How can an antibody grip a helical surface where charged side chains lie among greasy ones? Charges need partners to offset the water they shed, while hydrocarbon needs a close fit. The target posing this problem is a protein-tyrosine-phosphatase from Plasmodium falciparum.

Target: MNNHGISRSSTISIAYLIGKQNFGLNEAFNFIMGKKNICPNIGFMEQLCEYEKRLKNQITFSSVKYISWFTSERCDKNVSTDFSL

Starting antibody Fv: VH: DVQLQESGPSLVKPSQTLSLTCSVTGDFLFIFRWSWIRKFPGNRLEYMGYVDSFGESDYNPSLKSRISITRDTSKNQYYLDLNSVTTEDTATYYCANENLHYWGQGTLVTVSA VL: DIVLTQSPATLSVTPGNSVSLSCRASQSVLLRLHWYQQKSHESPRLLIKYAKLRESGIPSRFSGSGSGTDFTLSINSVETEDFGMYFCQQSESQPYTFGGGTKLEIK

Modelled complex:
């Protein structure tokens, strides 16, 4: 499976939800994870945190929790994983 | 893949402005920041600052009064201007993306009378 | 600014042996610590990101560990192409900072 293509597609979907559907980042992430077992690249998730901050003046997703989780486990879990701030 | 290439003069006289261009090509998505880094003789690396996709810039406080990092989105080019250079600004200058994964080849700039 | 102190400054090793390089931060950088290799006349090359994630295309003999203030880059069975400079870099706080480097050289 092309991991680069999967991360890119996930990032676009999450960005669309934030920008066009009035989602917070944590909400958008959990929505996509509930439909598809995906593991966006840490760098993309950090970029999405910056996007949410600039667009909505809020930070709802903990990149620290995500980095810690990503570095210790593969992401194959459902939307119950909690990366909220 | 993203490719970065620095261009500009290799020799600048003291008190002048050092001006460099970073040209960016390739397949990129949501790259929000473009950075300039320099390496001094003796292998010391210094992060100089960035410009982001919104046109906002942030600079290393050590350079704040002398530095400008800007962009031209129509050309995918990013610029470094460093004013009032001295011989202590002699270094190899690199552009890089926000997570410092993609680096340009670097360009040596010598500041000399 | 967060100061990154790398040790040793120079590390001499016979190919085939294993080494560890140290990076210590003046305050916690959590997991936002990254390792680069730079050979003569080349740009820095990202090896390890976020303390322990190997970048794509990096040989498995490179590994990273640590969190907070103390970090280690390990090279298992050093090969001749591994000689060069190694830098750590933190991305927890602006401005980003680099360590002073460790030179890995043939014994």

All structures and outcomes here come from computation, and none from experiment. H: and L: mark the binder's heavy and light chains, each numbered sequentially; unprefixed residues belong to the target.

## Mutant 1

Q: H:L29 rests against R8 and I12, while L:R32 forms a salt bridge with E46, hydrogen-bonds to S63 and touches I67. What do H:L29G and L:R32Y do?

A: They are predicted to be very harmful, and no reliable binding pose emerges. Losing a hydrophobic side chain and a charge pair together may cost too much.

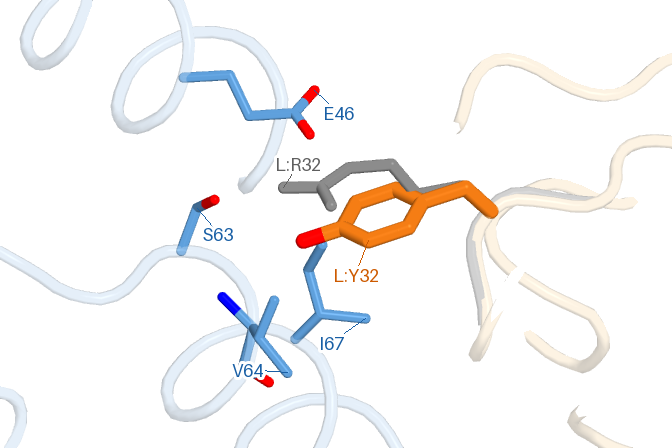
L:R32Y overlaid on the earlier pose near E46, S63, V64 and I67, with the old side chain gray, the new orange and the target blue. Here and below, any dashes link polar atoms that lie close in one sampled model; some don't hold up in repeat predictions, and the text doesn't count them.

## Mutant 2

Q: What if L:R32Y, replacing that same E46 partner, accompanies H:S57T, where serine has no lasting target contact?

A: Severe harm is again predicted, with docking uncertain. Suspicion falls on the shared tyrosine, although it has not been tested alone.

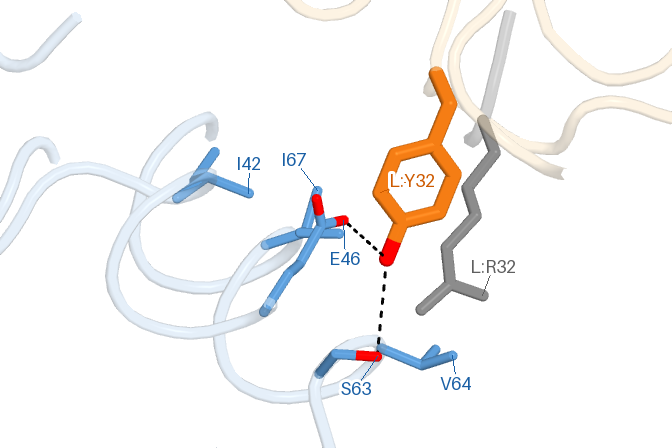
L:R32Y beside I42, E46, S63, V64 and I67.

## Mutant 3

Q: H:R33 pairs with E50, H:F54 lies against Y51 and R54, and L:L31 meets I67. How do H:R33F, H:F54Y and L:L31M fare?

A: The combination is predicted to be highly harmful and cannot be placed reliably. Phenylalanine cannot balance the charge of E50, which is one possible cause.

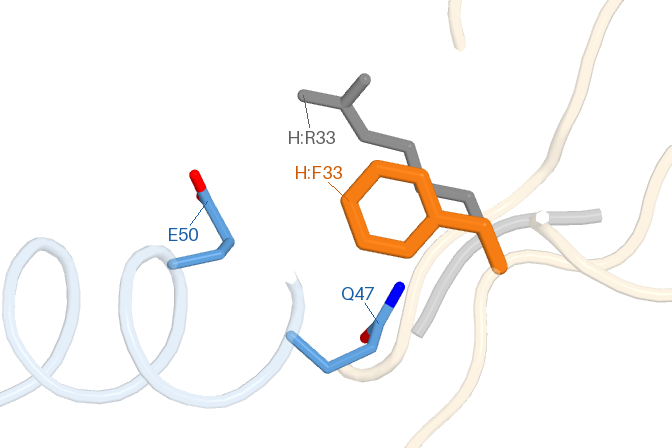
H:R33F with Q47 and E50.

## Mutant 4

Q: H:L29 covers R8 and I12, and L:L30 touches V64. What happens with H:L29G and L:L30E?

A: The prediction is harmful, with no dependable pose. Both mutations remove a leucine, plausibly giving up packing that this design needs.

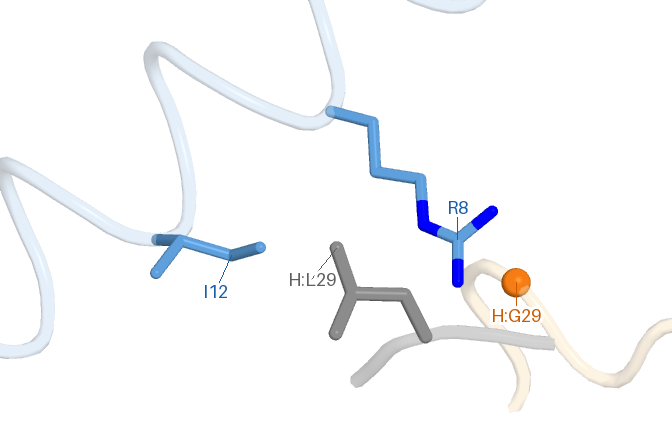
H:L29G superimposed on the earlier pose, near R8 and I12.

## Mutant 5

Q: Neither H:F28 nor H:D58 holds a steady contact with the target. Do H:F28M and H:D58F matter?

A: They are predicted to be helpful, and both enter the best design so far. Neither new residue engages the target, so contacts leave the gain unexplained.

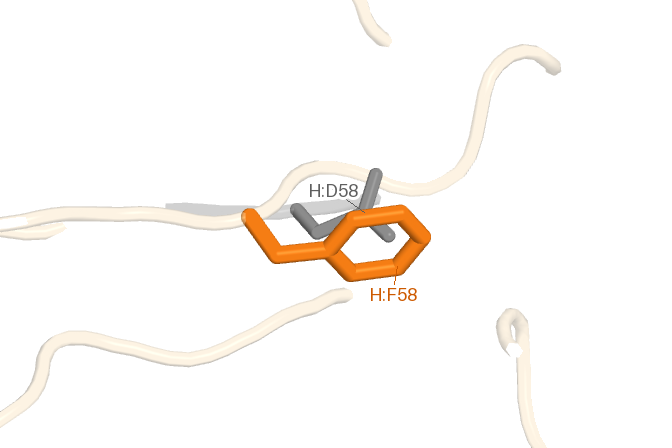
H:D58F, with no target residue near enough to draw.

## Mutant 6

Q: H:L29 now leans on I12, and L:A51 has no regular target partner. What comes of H:L29G with L:A51V?

A: This pair is predicted to be very harmful, leaving the pose unsettled. Glycine may loosen the heavy-chain loop, or valine may crowd its neighbors.

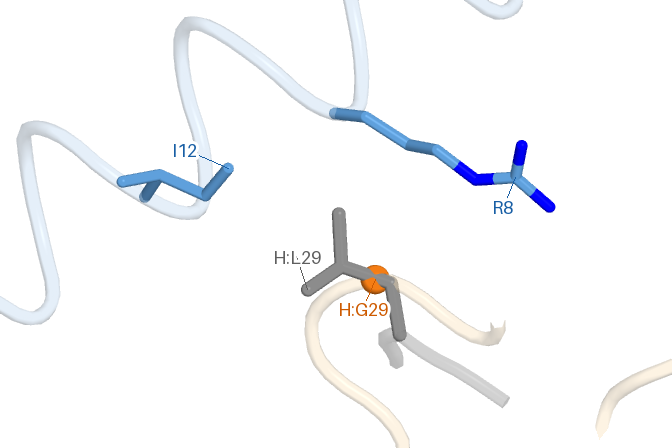
H:L29G next to R8 and I12.

## Mutant 7

Q: H:D27 pairs with R8 and L:R32 with E46; L:Y50 hydrogen-bonds to E46 and lies against I42 and I67. What about H:D27E, L:R32Y and L:Y50L?

A: Great harm is predicted, and no trustworthy complex forms. The light-chain mutations remove both a charge and a hydroxyl serving E46, perhaps stranding its carboxylate.

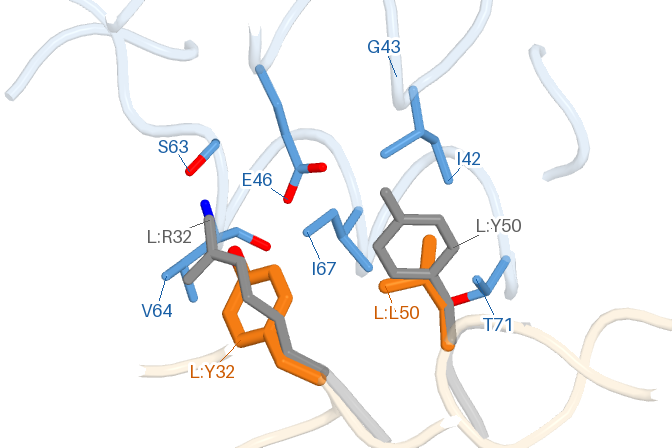
L:Y50L and L:R32Y laid over the earlier pose, around I42, E46, S63 and I67.

## Mutant 8

Q: H:S53 makes no persistent target contact. How does H:S53A do alongside L:R32Y, at the arginine touching E46, S63 and I67?

A: The mutant is predicted to be strongly harmful, its placement doubtful. With another modest companion mutation, the lost salt bridge again seems the likelier cause in this background.

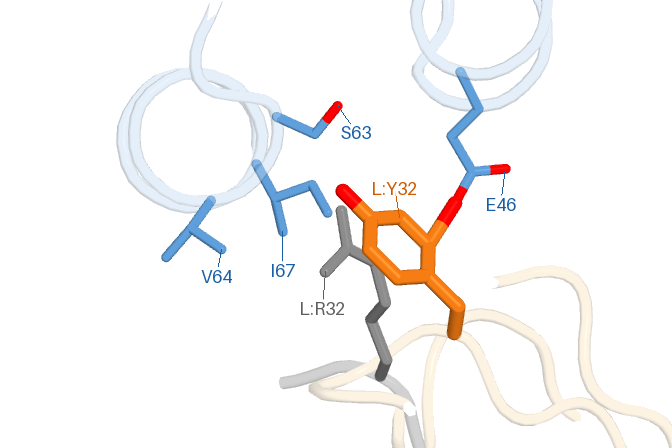
L:R32Y among E46, S63, V64 and I67.

## Mutant 9

Q: H:F54 meets Y51 and R54, L:L30 meets V64, and L:L53 meets F70 and T71. What follows from H:F54P, L:L30I and L:L53Y?

A: They are predicted to be severely harmful, yielding no credible pose. Proline removes an aromatic face and restricts the backbone, though any of the three could be responsible.

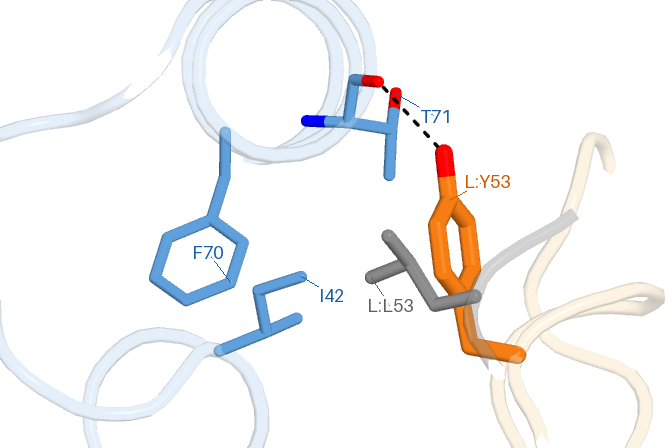
L:L53Y with I42, F70 and T71.

## Mutant 10

Q: H:E98 now only grazes Q47, L:R32 still contacts E46, S63 and I67, and L:A51 has no steady partner. What do H:E98L, L:R32Y and L:A51V give?

A: Together they are predicted to be helpful, and all three are carried forward. L:Y32 hydrogen-bonds to S63 and covers V64 and I67, while L:L30 loses its hold on V64. H:L98 and L:V51 make no steady contacts, but H:N97 now hydrogen-bonds to Q47, and H:N99 touches G43 and hydrogen-bonds to E46.

Perhaps removing the glutamate resettles the heavy-chain CDR3 loop, giving E46 a new partner and making the arginine dispensable. That would fit the earlier results with L:R32Y, but H:E98L is never tested alone.

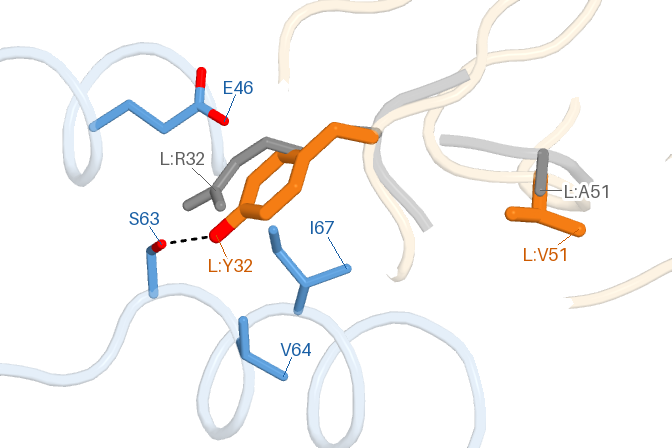
L:R32Y and L:A51V near E46, S63, V64 and I67.

## Mutant 11

Q: H:L29 rests on I12, and L:L30 just brushes V64. What do H:L29G and L:L30E, the pair from mutant 4, do here?

A: This time the prediction is helpful, and both join the best design so far. The new residues hardly reach the target, and L:K52 loses a hydrogen bond to S72. However, H:F30 leaves I12 and settles against Q47, L48 and Y51. Glycine may let that ring reposition, while L:L30 had little contact left to lose. The same mutations can evidently act differently in a new background.

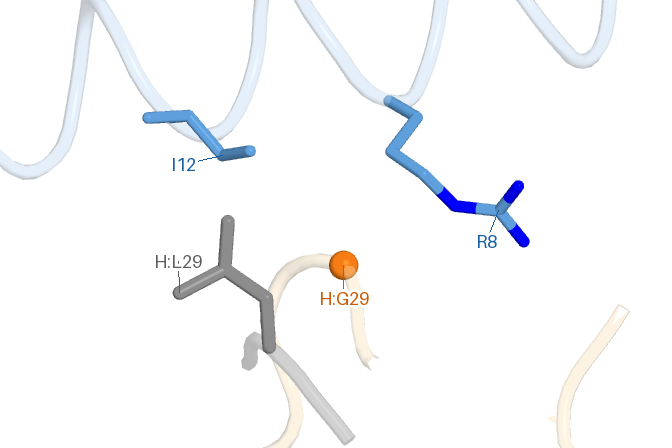
H:L29G beside R8 and I12.

## Mutant 12

Q: H:F54 contacts Y51, R54 and L55, and L:L53 contacts F70 and T71. What is the effect of H:F54Y with L:L53Y?

A: It is predicted to be very harmful, with no convincing pose. These largely hydrophobic patches may have no place for extra bulk or a hydroxyl.

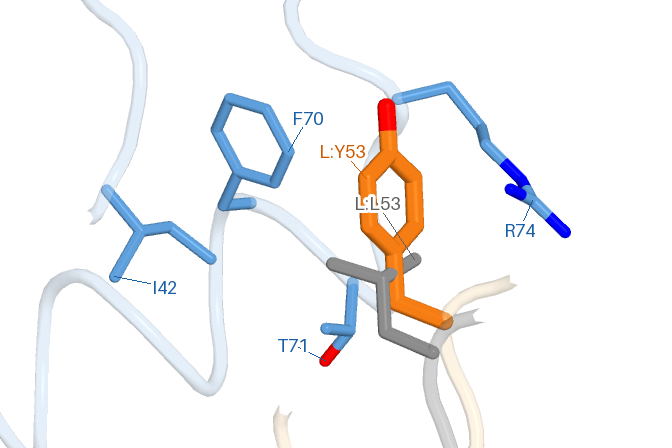
L:L53Y near I42, F70, T71 and R74.

## Mutant 13

Q: H:N97 hydrogen-bonds to Q47, H:N99 hydrogen-bonds to E46 and touches G43 and Q47, and L:L53 sits on F70 and T71. How about H:N97S, H:N99G and L:L53I?

A: A very harmful result is predicted, and the pose becomes uncertain. Losing both amides probably dismantles the central hydrogen bonds, though isoleucine's different branching could contribute.

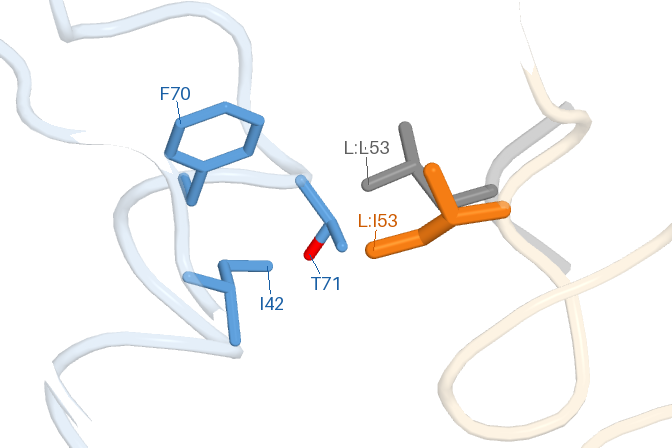
L:L53I with I42, F70 and T71.

## Mutant 14

Q: H:F30 touches T11, A15, Q47, L48 and Y51, and H:F32 spans Q47, E50, Y51 and R54. Both backbones hydrogen-bond to Q47. What do H:F30I and H:F32Y change?

A: They are predicted to be harmful. H:I30 merely skims I12, H:Y32 retains only its backbone bond, and H:D52 loses its salt bridge to R54. Isoleucine probably cannot fill the ring's space, and tyrosine's hydroxyl may disturb the neighboring fit.

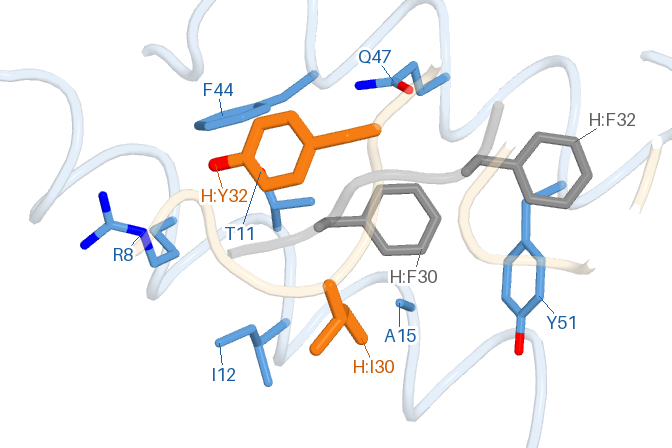
H:F30I and H:F32Y amid T11, I12, A15, Q47 and Y51.

## Mutant 15

Q: H:M28 has no steady contact, H:Y102 grazes R8, and L:Y32 covers V64 and I67. Where do H:M28F, H:Y102F and L:Y32L lead?

A: The trio is predicted to be helpful and is kept, restoring the original H:F28. Neither phenylalanine engages the target, and L:L32 only brushes E46 and I67. Yet L:L31 gains contact with S68, and L:K52 with T71. The smaller leucine may let its neighbors settle closer.

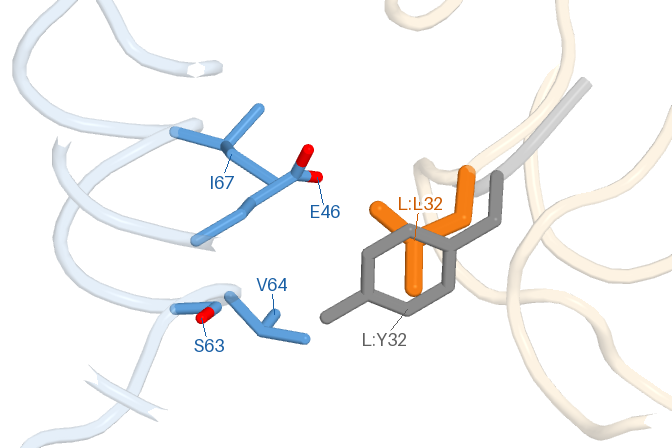
L:Y32L near E46, S63, V64 and I67.

## Mutant 16

Q: H:G29 scarcely reaches R8, and H:H101 has no lasting target contact. What do G-to-branched H:G29I and aromatic H:H101F bring?

A: They are predicted to be harmless but offer no clear gain, so neither is kept. H:F101 makes no steady contact. H:I29 presses against R8, while H:D27 loses its salt bridge there and H:F30 loses A15. Gains and losses seem to cancel.

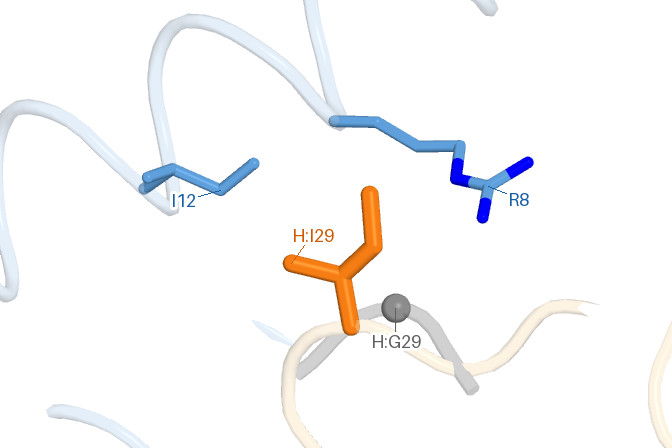
H:G29I alongside R8 and I12.

## Mutant 17

Q: H:R33 pairs with E50, H:N99 hydrogen-bonds to E46 beside G43 and Q47, and L:E30 grazes V64. What results from H:R33W, H:N99R and L:E30V?

A: The set is predicted to be harmful. H:R99 gains a salt bridge to E46 and L:V30 nestles against V64, but H:W33 touches E50 without balancing its charge, and L:L31 loses S68. The new contacts apparently do not repay those losses.

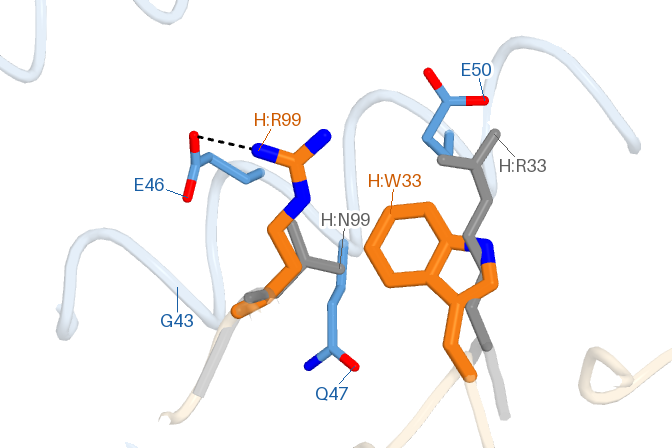
H:N99R and H:R33W with G43, E46, Q47 and E50.

## What this target wants

Mutant 15 is the best overall, predicted to be far better than the start and to have a well-defined interface. It carries H:L29G, H:D58F, H:E98L, H:Y102F, L:L30E, L:R32L and L:A51V.

Final design: VH: DVQLQESGPSLVKPSQTLSLTCSVTGDFGFIFRWSWIRKFPGNRLEYMGYVDSFGESFYNPSLKSRISITRDTSKNQYYLDLNSVTTEDTATYYCANLNLHFWGQGTLVTVSA VL: DIVLTQSPATLSVTPGNSVSLSCRASQSVELLLHWYQQKSHESPRLLIKYVKLRESGIPSRFSGSGSGTDFTLSINSVETEDFGMYFCQQSESQPYTFGGGTKLEIK

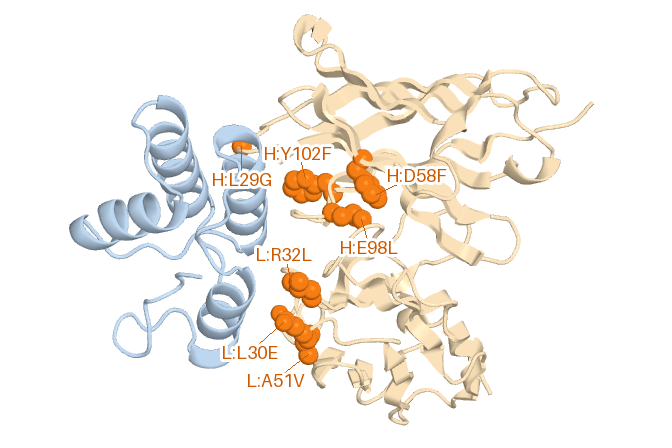
The final complex, with the target pale blue, the binder pale orange and side chains differing from the start as orange spheres.

The predictions favor phenylalanines along the target's helices: H:F30 among T11, A15, F44, L48 and Y51, H:F32 across Q47 to R54, and H:F54 against Y51, R54 and L55. Leucines extend the packing, with H:L100 on G43 and F44, L:L31 on I67 and S68, and L:L53 on F70 and T71.

They also favor matched polar partners: H:R33 for E50, H:D27 for R8, and H:D52 and H:E56 for R54. H:N97 hydrogen-bonds to Q47, H:N99 and L:Y50 to E46, and L:K52 to S72.

Although the mutations come in groups, the predictions argue against swapping the contacting phenylalanines or L:L53, removing the charge at H:R33, or taking partners from E46 without supplying another. H:29 and L:32 accept different side chains once their surroundings change, so judge each in its current context.